The target is 30S ribosomal protein S17 from Vibrio parahaemolyticus.

Target sequence: MDVIEQVFEKNRELEFLVNERRANGFRIRDYLAELKVHVEEINGLAVKALKKKLVLNQYDDVCKIIERWDSILSYHLDGIGYLRIPPEKSLKPVSLSKKENKKILIGKVIRSGKMEKTVTVQIDRFKKHNPTGKMIKKSSKYLVHDEHSLCDEGDYIIIAECRPISKRKNFVFVRKIY

Starting minibinder sequence: SIFRILRLARIVDDPDIFIQLVMIMLEKEGLDFEEALQIMLLIREDRKDDPDFSYSEEELEEILRFIFEERQ

Backbone model:
Amino acid sequence: MDVIEQVFEKNRELEFLVNERRANGFRIRDYLAELKVHVEEINGLAVKALKKKLVLNQYDDVCKIIERWDSILSYHLDGIGYLRIPPEKSLKPVSLSKKENKKILIGKVIRSGKMEKTVTVQIDRFKKHNPTGKMIKKSSKYLVHDEHSLCDEGDYIIIAECRPISKRKNFVFVRKIY
Amino acid sequence: SIFRILRLARIVDDPDIFIQLVMIMLEKEGLDFEEALQIMLLIREDRKDDPDFSYSEEELEEILRFIFEERQ
């Protein structure tokens, strides 16, 4: 069976499971661990499908399936796993568009646990050097406020510019990517 | 998951952030050059009507070659 067809079939089976559980009075939170296993299975199939040569509508359909289940899991896991922050605030989207006037960066947590509510994030930038046309790599390190100490070394996170929280800390943790 | 990265890559207009997202995707998913290129071309086609996303196919291939060289 084609891997793309397996993604669609597994998605239909999961939709049926969720509808059956709802009809029997179960809420998503009642079987969240089971749901996560099924979503991880769909994710694995979807990665395999992406490694095939897809046309745009297949790509779009696969992405929509995964985004839907990821949104459902993130809502419920954030509400359970992050009791120290309101679930609505943890679920709010962060715009990466330059239209927001708020500087947003993505980086890797390279140090945590040394300073209270603070992580060190490395930001790698790649620039084209005008005279030679060669790509160059530039790295910077930032102190980032992590109010609830959610970040661990090796995490890739979104950070946003804010008013200085301390002398050297003017970025705040927004969300994990990985 | 990789799909959070792909969602962000479909909307980001800052070239530095886009390249960072591609780097993270490659590190986490172990894609070869051809697989990565196919995904980047799908993103370009998806965003062809976005005035803030203006990469040519040649530019995307050049970026990807640089990323693969940096990983070596």
């Amino acid at each position: 069976m084609d891997v793309i067809e397996q993604v669609f079939e597994k998605n239909r089976e999961l939709e049926f499971l969720v509808n059956e559980r709802r009809a029997n009075g179960f809420r998503i939170r009642d079987y969240l661990a089971e749901l996560k296993v099924h979503v991880e299975e769909i994710n694995g199939l979807a990665v395999k499908a992406l490694k095939k040569k897809l046309v745009l509508n297949q790509y779009d359909d696969v992405c929509k399936i995964i985004e839907r289940w990821d949104s459902i899991l993130s809502y419920h896991l954030d509400g359970i796993g992050y009791l120290r922050i309101p679930p609505e605030k943890s679920l709010k989207p962060v715009s990466l568009s330059k239209k927001e006037n708020k500087k947003i960066l993505i980086g890797k947590v390279i140090r945590s646990g040394k300073m209270e509510k603070t992580v060190t994030v490395q930001i790698d930038r790649f620039k084209k050097h005008n005279p030679t046309g060669k790509m160059i790599k530039k790295s910077s390190k930032y102190l980032v406020h992590d109010e609830h100490s959610l970040c661990d070394e090796g995490d890739y996170i979104i950070i946003a510019e804010c008013r200085p929280i301390s002398k050297r800390k003017n970025f705040v943790f927004v969300r994990k990517i990985y | 998951s990789i799909f959070r990265i792909l969602r962000l890559a479909r909307i980001v207009d800052d070239p530095d952030i886009f390249i960072q997202l591609v780097m993270i995707m490659l590190e986490k998913e172990g894609l070869d050059f051809e697989e990565a290129l196919q995904i980047m071309l799908l993103i370009r086609e998806d965003r062809k009507d976005d005035p803030d996303f203006s990469y040519s196919e040649e530019e995307l291939e050049e970026i990807l070659r640089f990323i693969f060289e940096e990983r070596q």

All structures and outcomes described here are computed predictions, not experimental measurements.

The first mutant, Glu27→Asp/Asp46→Lys/Asp52→Asn, is predicted to bind about as well as the starting design, which remains the running best. Binder Asp27 keeps the hydrogen bond to the target's Tyr156, and Asn52 makes no lasting contact. Lys46 replaces a like-charge pairing with target Asp60 by a salt bridge, but binder Arg10 loses its own bridge to that residue. One partner may simply have displaced another.

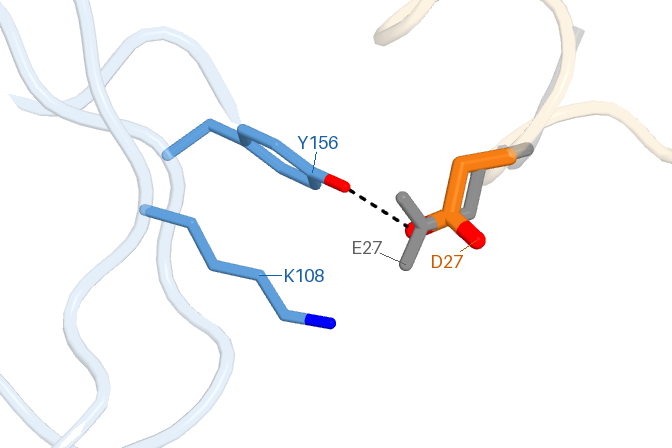
Glu27→Asp near target Lys108 and Tyr156, with the old side chain in gray, the new one in orange and target residues in blue. Dashes in these pictures mark polar contacts in a single prediction; the description keeps to bonds found in a majority of the models.

Arg4→His/Asp13→Glu makes no clear difference in silico and is set aside. Binder Arg4, in helix 1, forms a salt bridge with target Asp70 and a hydrogen bond with Ser74, whereas the shorter histidine rests against target Ile177. Glu13 reaches target Pro93 and binder Asp16 gains a bridge to target Arg125, which may offset that loss and the loss of hydrogen bonds to target Tyr178.

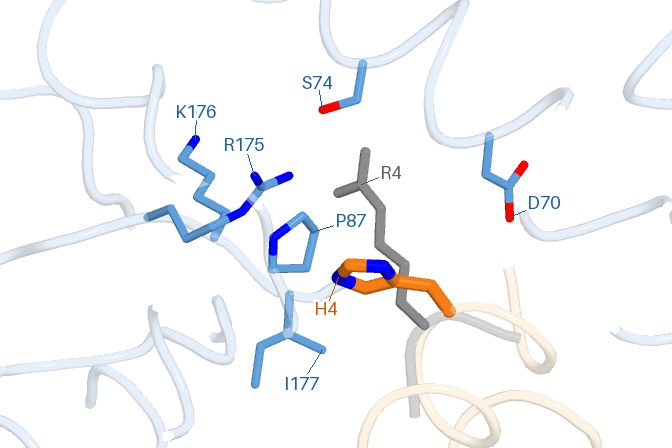
Arg4→His with target Asp70, Ser74 and Ile177.

Glu35→Asp/Glu45→Met/Glu62→Trp comes out far behind in the prediction. In the running best, these binder glutamates lie against target Lys51, lie against Leu56 and pair with Lys128, respectively. Tryptophan cannot preserve that salt bridge, but the mutant has no reliable placement on the target, so the cause remains open.

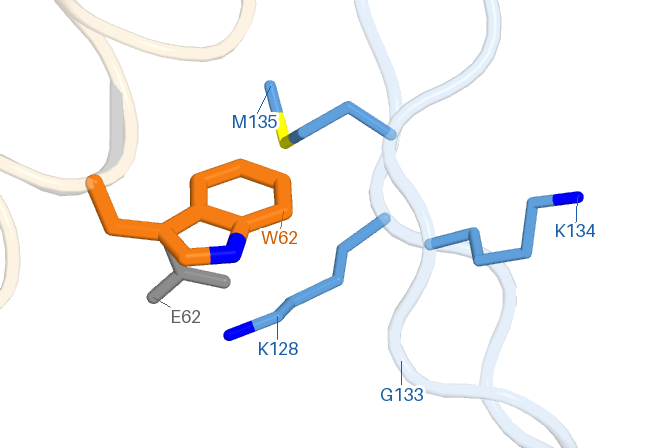
Glu62→Trp near target Lys128 and Met135, with the mutant overlaid on the earlier design's pose.

For Arg4→His/Glu35→Asp, the predicted effect is negative. Again, no binding arrangement can be trusted. Since His4 was tolerated alongside Glu13, suspicion falls on binder Asp35, which may be too short to lie along target Lys51, although the combination could be responsible.

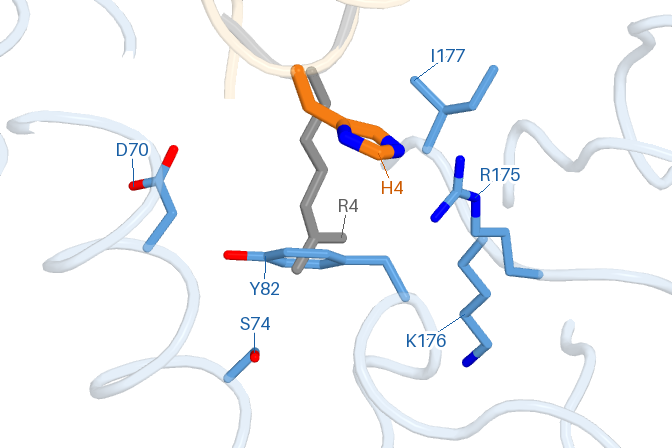
Arg4→His near target Asp70, Ser74 and Arg175.

Ile5→Val/Val12→Thr/Ile67→Leu outperforms the running best in silico and takes its place. Binder Val5 keeps its contact with target Tyr178 but lets go of Ile177, while Thr12 stays off the interface. In helix 4, Leu67 reaches target Phe126, which the isoleucine did not, and binder Ile19 picks up target Met135. Fuller burial of this hydrophobic patch is a plausible explanation, though no mutation is tested alone.

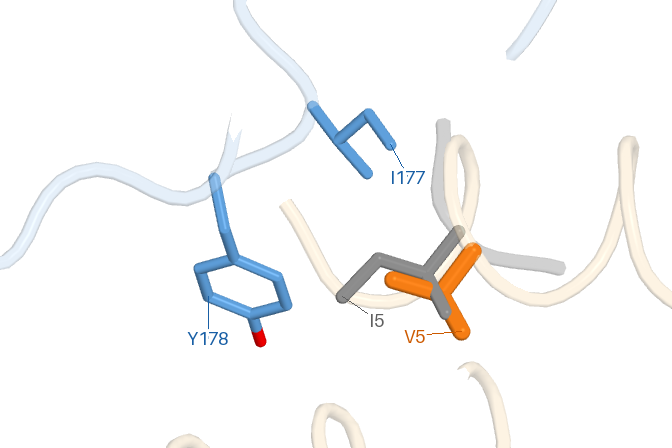
Ile5→Val beside target Ile177 and Tyr178.

Ile24→Met/Glu35→Lys/Leu42→Ile is predicted to bind much worse, with no dependable pose to inspect. In the running best, binder Ile24 sits against target Tyr156 and Tyr178, and Leu42 against target Leu54 and Tyr59. Reshaping these side chains could spoil their fit, and Lys35 would put a positive charge beside target Lys51.

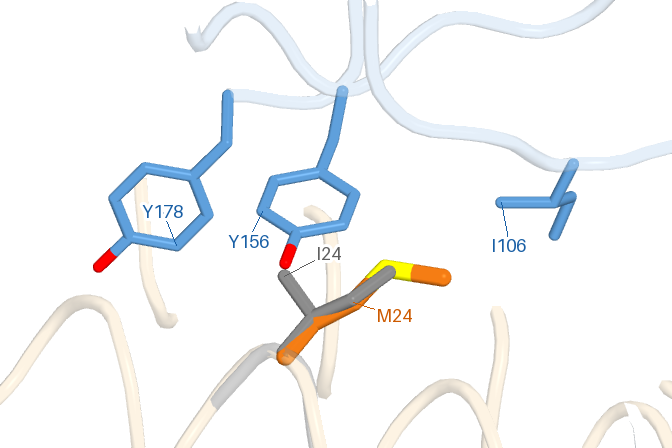
Ile24→Met near target Ile106, Tyr156 and Tyr178, with the mutant superimposed on the earlier design's pose.

Arg7→His/Asp14→Trp/Lys28→Met underperforms in silico. Binder His7 hydrogen-bonds to target Glu67, and Trp14 only grazes target Ser95. Met28 retains target Tyr178 but loses Tyr156 and, lacking lysine's amino group, the hydrogen bond to the backbone of target Gly154. Binder Arg4 also parts from target Asp70, so the losses seem to outweigh the gains.

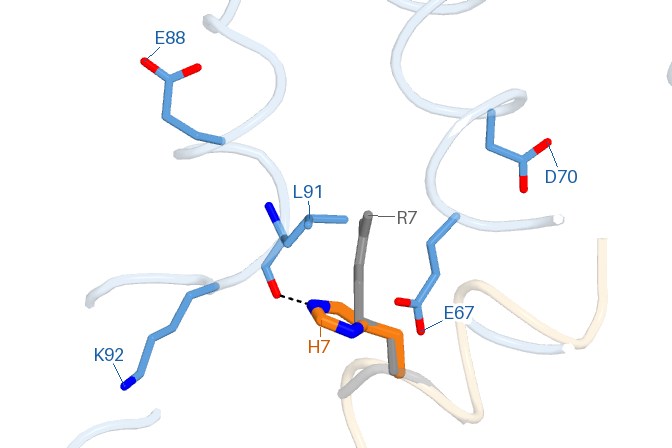
Arg7→His with target Glu67 and Asp70.

Asp16→Glu/Asp46→Ala comes out ahead in the prediction and becomes the running best. Binder Glu16 still touches target Arg125 but without the salt bridge, and Ala46 largely withdraws from target Leu56, so the direct contacts do not explain the gain. Removing a negative charge near target Asp60 may help, as may new contacts from binder Met23 to target Tyr156 and binder Glu70 to target Lys137. Both new residues also favor helices more than aspartate does.

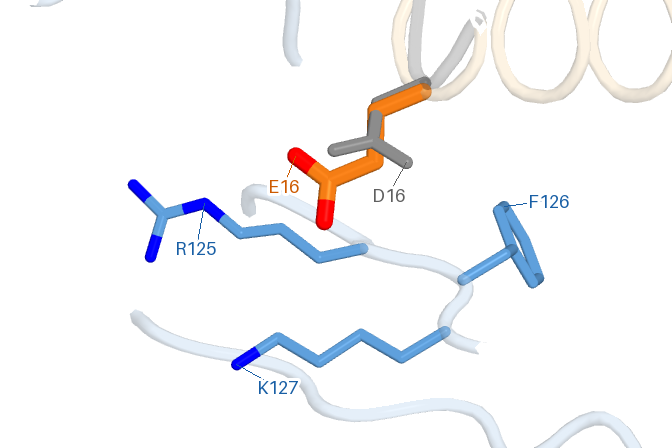
Asp16→Glu beside target Arg125, Phe126 and Lys127.

The predicted effect of Ser1→Phe/Glu35→Ile is strongly negative, and the mutant cannot be placed with confidence. Binder Ser1 only brushes target Ile66, Ile177 and Tyr178, where a large ring might not fit. Ile35 removes the acidic side chain beside target Lys51, making this another unsettled complex in which Glu35 has been replaced.

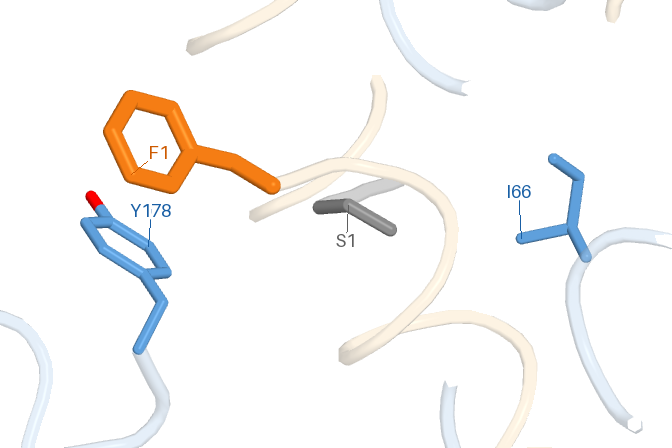
Ser1→Phe near target Ile66 and Tyr178.

Ile19→Thr/Gln38→Asn is predicted to bind better and is carried forward as the running best. In helix 2, Thr19 keeps target Phe126 while giving up Met135. In helix 3, Asn38 settles against target Lys53, which the glutamine hardly reached. The shorter amide may fit this surface more closely, but either mutation could account for the gain.

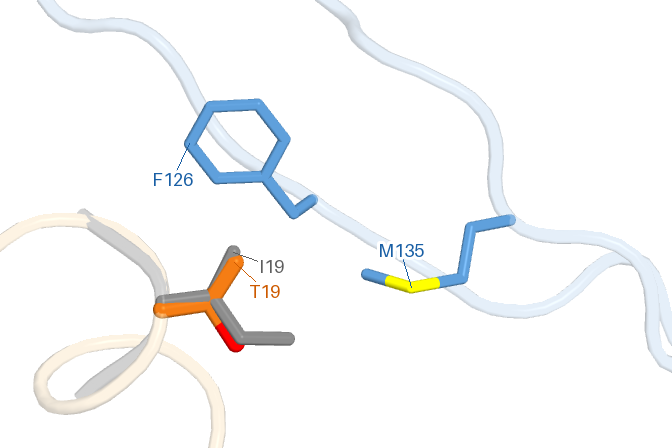
Ile19→Thr with target Phe126 and Met135.

With Arg4→Tyr/Ile39→Val, the prediction is essentially unchanged, and so is the running best. Binder Tyr4 trades arginine's polar contacts, including those to target Asp70 and Ser74, for a hydrogen bond and packing with target Arg175. The smaller Val39 nearly loses target Leu50. Position 4 appears to have more than one way of engaging the target.

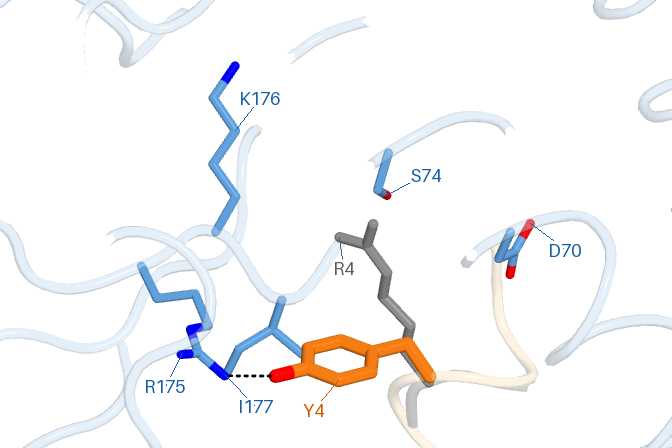
Arg4→Tyr among target Asp70, Ser74, Arg175 and Ile177.

Met23→Asn/Gly30→Pro/Glu57→Lys comes out ahead in the prediction, giving a new running best. Binder Asn23 keeps target Phe126 but drops Asp124 and Tyr156, and Lys57 stays clear of the target. In the loop after helix 2, the backbone of Pro30 hydrogen-bonds to target Lys51, and binder Glu29 leaves target Tyr178 to form a salt bridge with that same lysine. Proline restricts a backbone that glycine leaves flexible, so it may hold the loop in a useful shape.

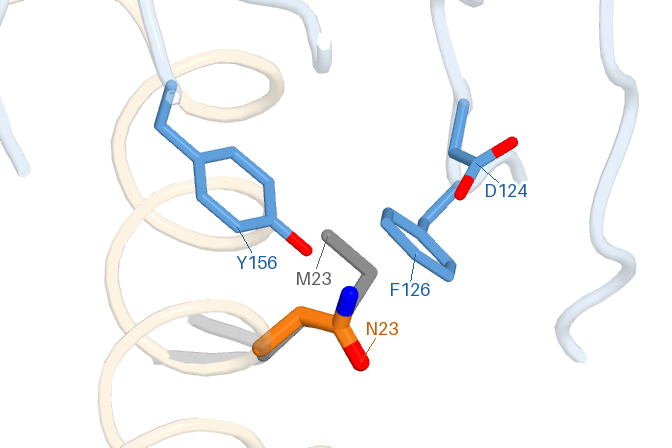
Met23→Asn near target Asp124, Phe126 and Tyr156.

Ile11→Glu/Asp13→Asn underperforms by a wide margin in silico. Binder Ile11 only skims target Glu88 and Lys89, and neither new residue holds a contact. Yet the binder shifts, separating its Arg4, Val5 and Leu8 from target Asp70, Tyr178 and Leu91, respectively. A charge at position 11 may disturb the packing of helix 1, showing how residues with little target contact can still matter.

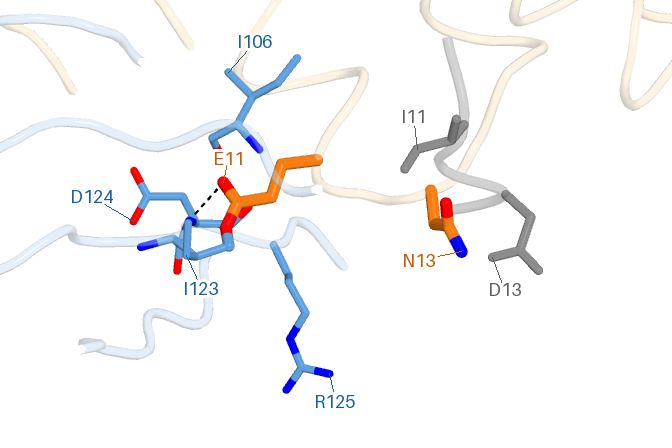
Ile11→Glu/Asp13→Asn with target Ile106, Ile123, Asp124 and Arg125, the old binder overlaid on the new pose.

Ile2→Leu/Val5→Ile/Lys28→Ser is predicted to bind worse. Binder Leu2 gains target Leu50, and Ile5 touches target Tyr178 as valine did. Ser28, however, loses target Tyr156 and scarcely reaches Tyr178, while neighboring Glu27 loses its salt bridge to target Lys108 and its packing against Tyr156. Lysine's long chain probably helps seat this end of helix 2.

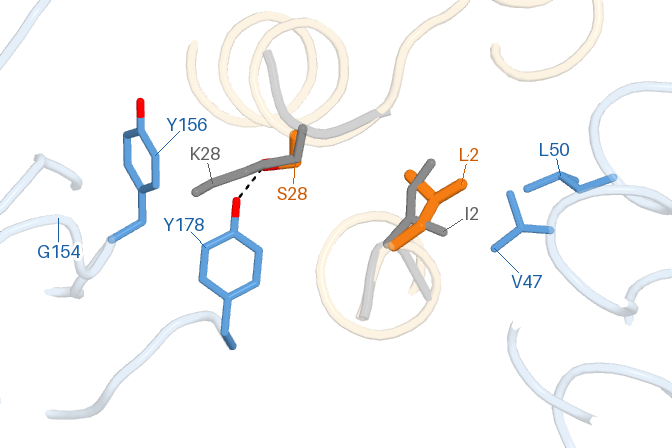
Ile2→Leu/Lys28→Ser with target Val47, Leu50, Tyr156 and Tyr178.

Lys28→Glu/Pro30→Ser falls far behind in the prediction. Binder Ser30 preserves the backbone hydrogen bond to target Lys51, so that bond does not require proline, though Glu29 no longer lies against the lysine. Glu28 keeps target Tyr178, but both it and Glu27 lose their packing against Tyr156. The charge reversal, a looser loop or both could be at fault.

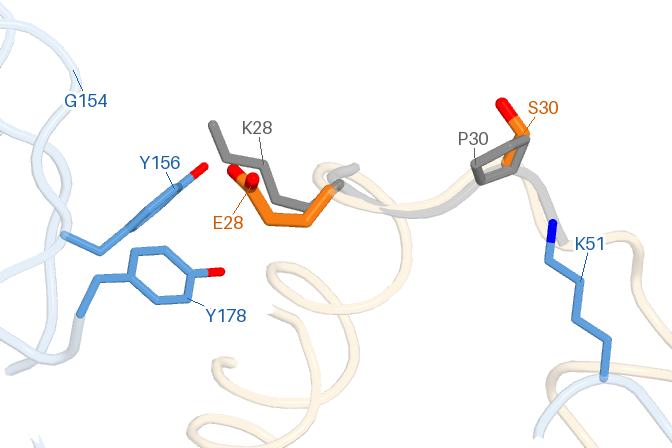
Lys28→Glu/Pro30→Ser with target Lys51, Tyr156 and Tyr178.

For Ile2→Val/Glu16→Ser, the predicted effect is large and negative. Binder position 2 touches the target only lightly either way. Glu16 lies against target Lys127, whereas Ser16 makes only glancing contacts around target Arg125. The binder moves, bringing its Arg4 close to the like-charged target Arg175 and breaking hydrophobic contacts along helix 1. A small, neutral residue may suit this basic stretch poorly.

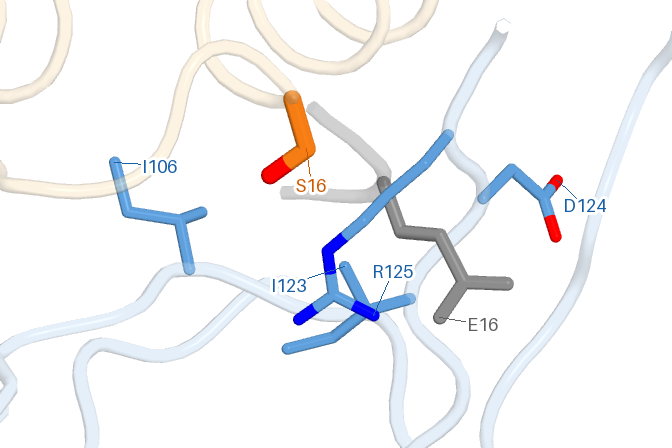
Glu16→Ser near target Ile106, Ile123, Asp124 and Arg125, with the old binder superimposed on the new pose.

Phe3→Tyr/Arg4→Thr underperforms in silico. Binder Tyr3 occupies the same pocket as phenylalanine and adds a hydrogen bond to the backbone of target Ala46. Thr4 touches target Ile177 but loses Asp70 and Ser74, and binder Glu29 loses its bridge to target Lys51. Because other replacements of Arg4 were tolerated, the cost may also lie in burying a hydroxyl in a hydrophobic pocket.

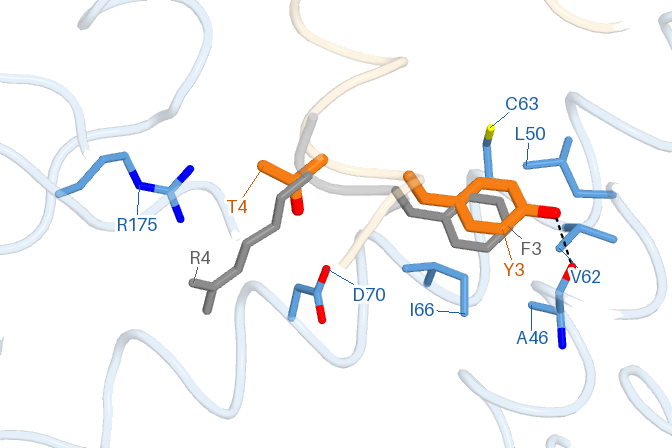
Phe3→Tyr/Arg4→Thr with target Ala46, Leu50, Val62, Cys63, Ile66 and Asp70.

The overall best design carries Ile5→Val/Val12→Thr/Asp16→Glu/Ile19→Thr/Met23→Asn/Gly30→Pro/Gln38→Asn/Asp46→Ala/Glu57→Lys/Ile67→Leu. It is predicted to bind far better than the starting design, with a confidently modelled interface.

Final sequence: SIFRVLRLARITDDPEIFTQLVNIMLEKEPLDFEEALNIMLLIREARKDDPDFSYSKEELEEILRFLFEERQ

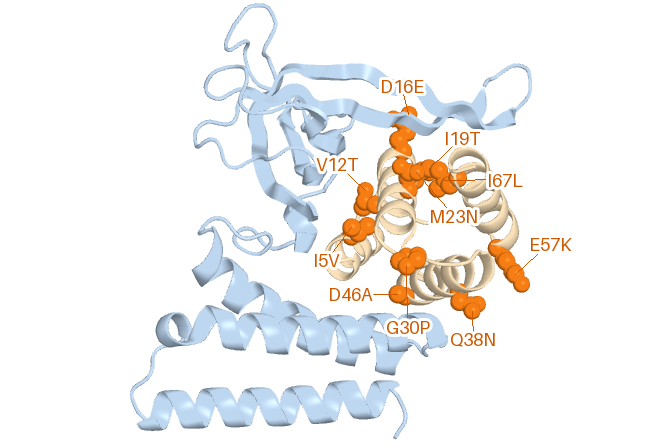
The final complex, with the target in pale blue, the binder in pale orange and side chains that differ from the start as orange spheres.

Against this target, the predictions favor hydrophobic anchors bordered by complementary charges. Binder Phe3 fills the pocket formed by target Ala46, Leu50, Val62, Cys63 and Ile66. Aliphatic binder residues cover nearby surfaces: Val5 and Leu8 at target Tyr178 and Ile177, Ile24 at target Tyr156, and Leu42 at target Leu54, Leu56 and Tyr59. Target Phe126 is enclosed by the binder's nonpolar Phe66 and Leu67, with room for small polar residues at positions 19 and 23.

Around these anchors, binder arginines 4, 7 and 10 pair with target Asp70, Glu67 and Asp60, and binder glutamates 16, 27, 29 and 35 meet target lysines 127, 108, 51 and again 51. The predictions also favor Lys28 across the target's two tyrosines, proline in the following loop and a small neutral residue at position 46.

They argue against replacing Glu35 or Lys28, since every mutant that does so falls behind, and suggest avoiding a charge at position 11 or a serine at 16. Because every mutant combines mutations, these single-position preferences remain inferences.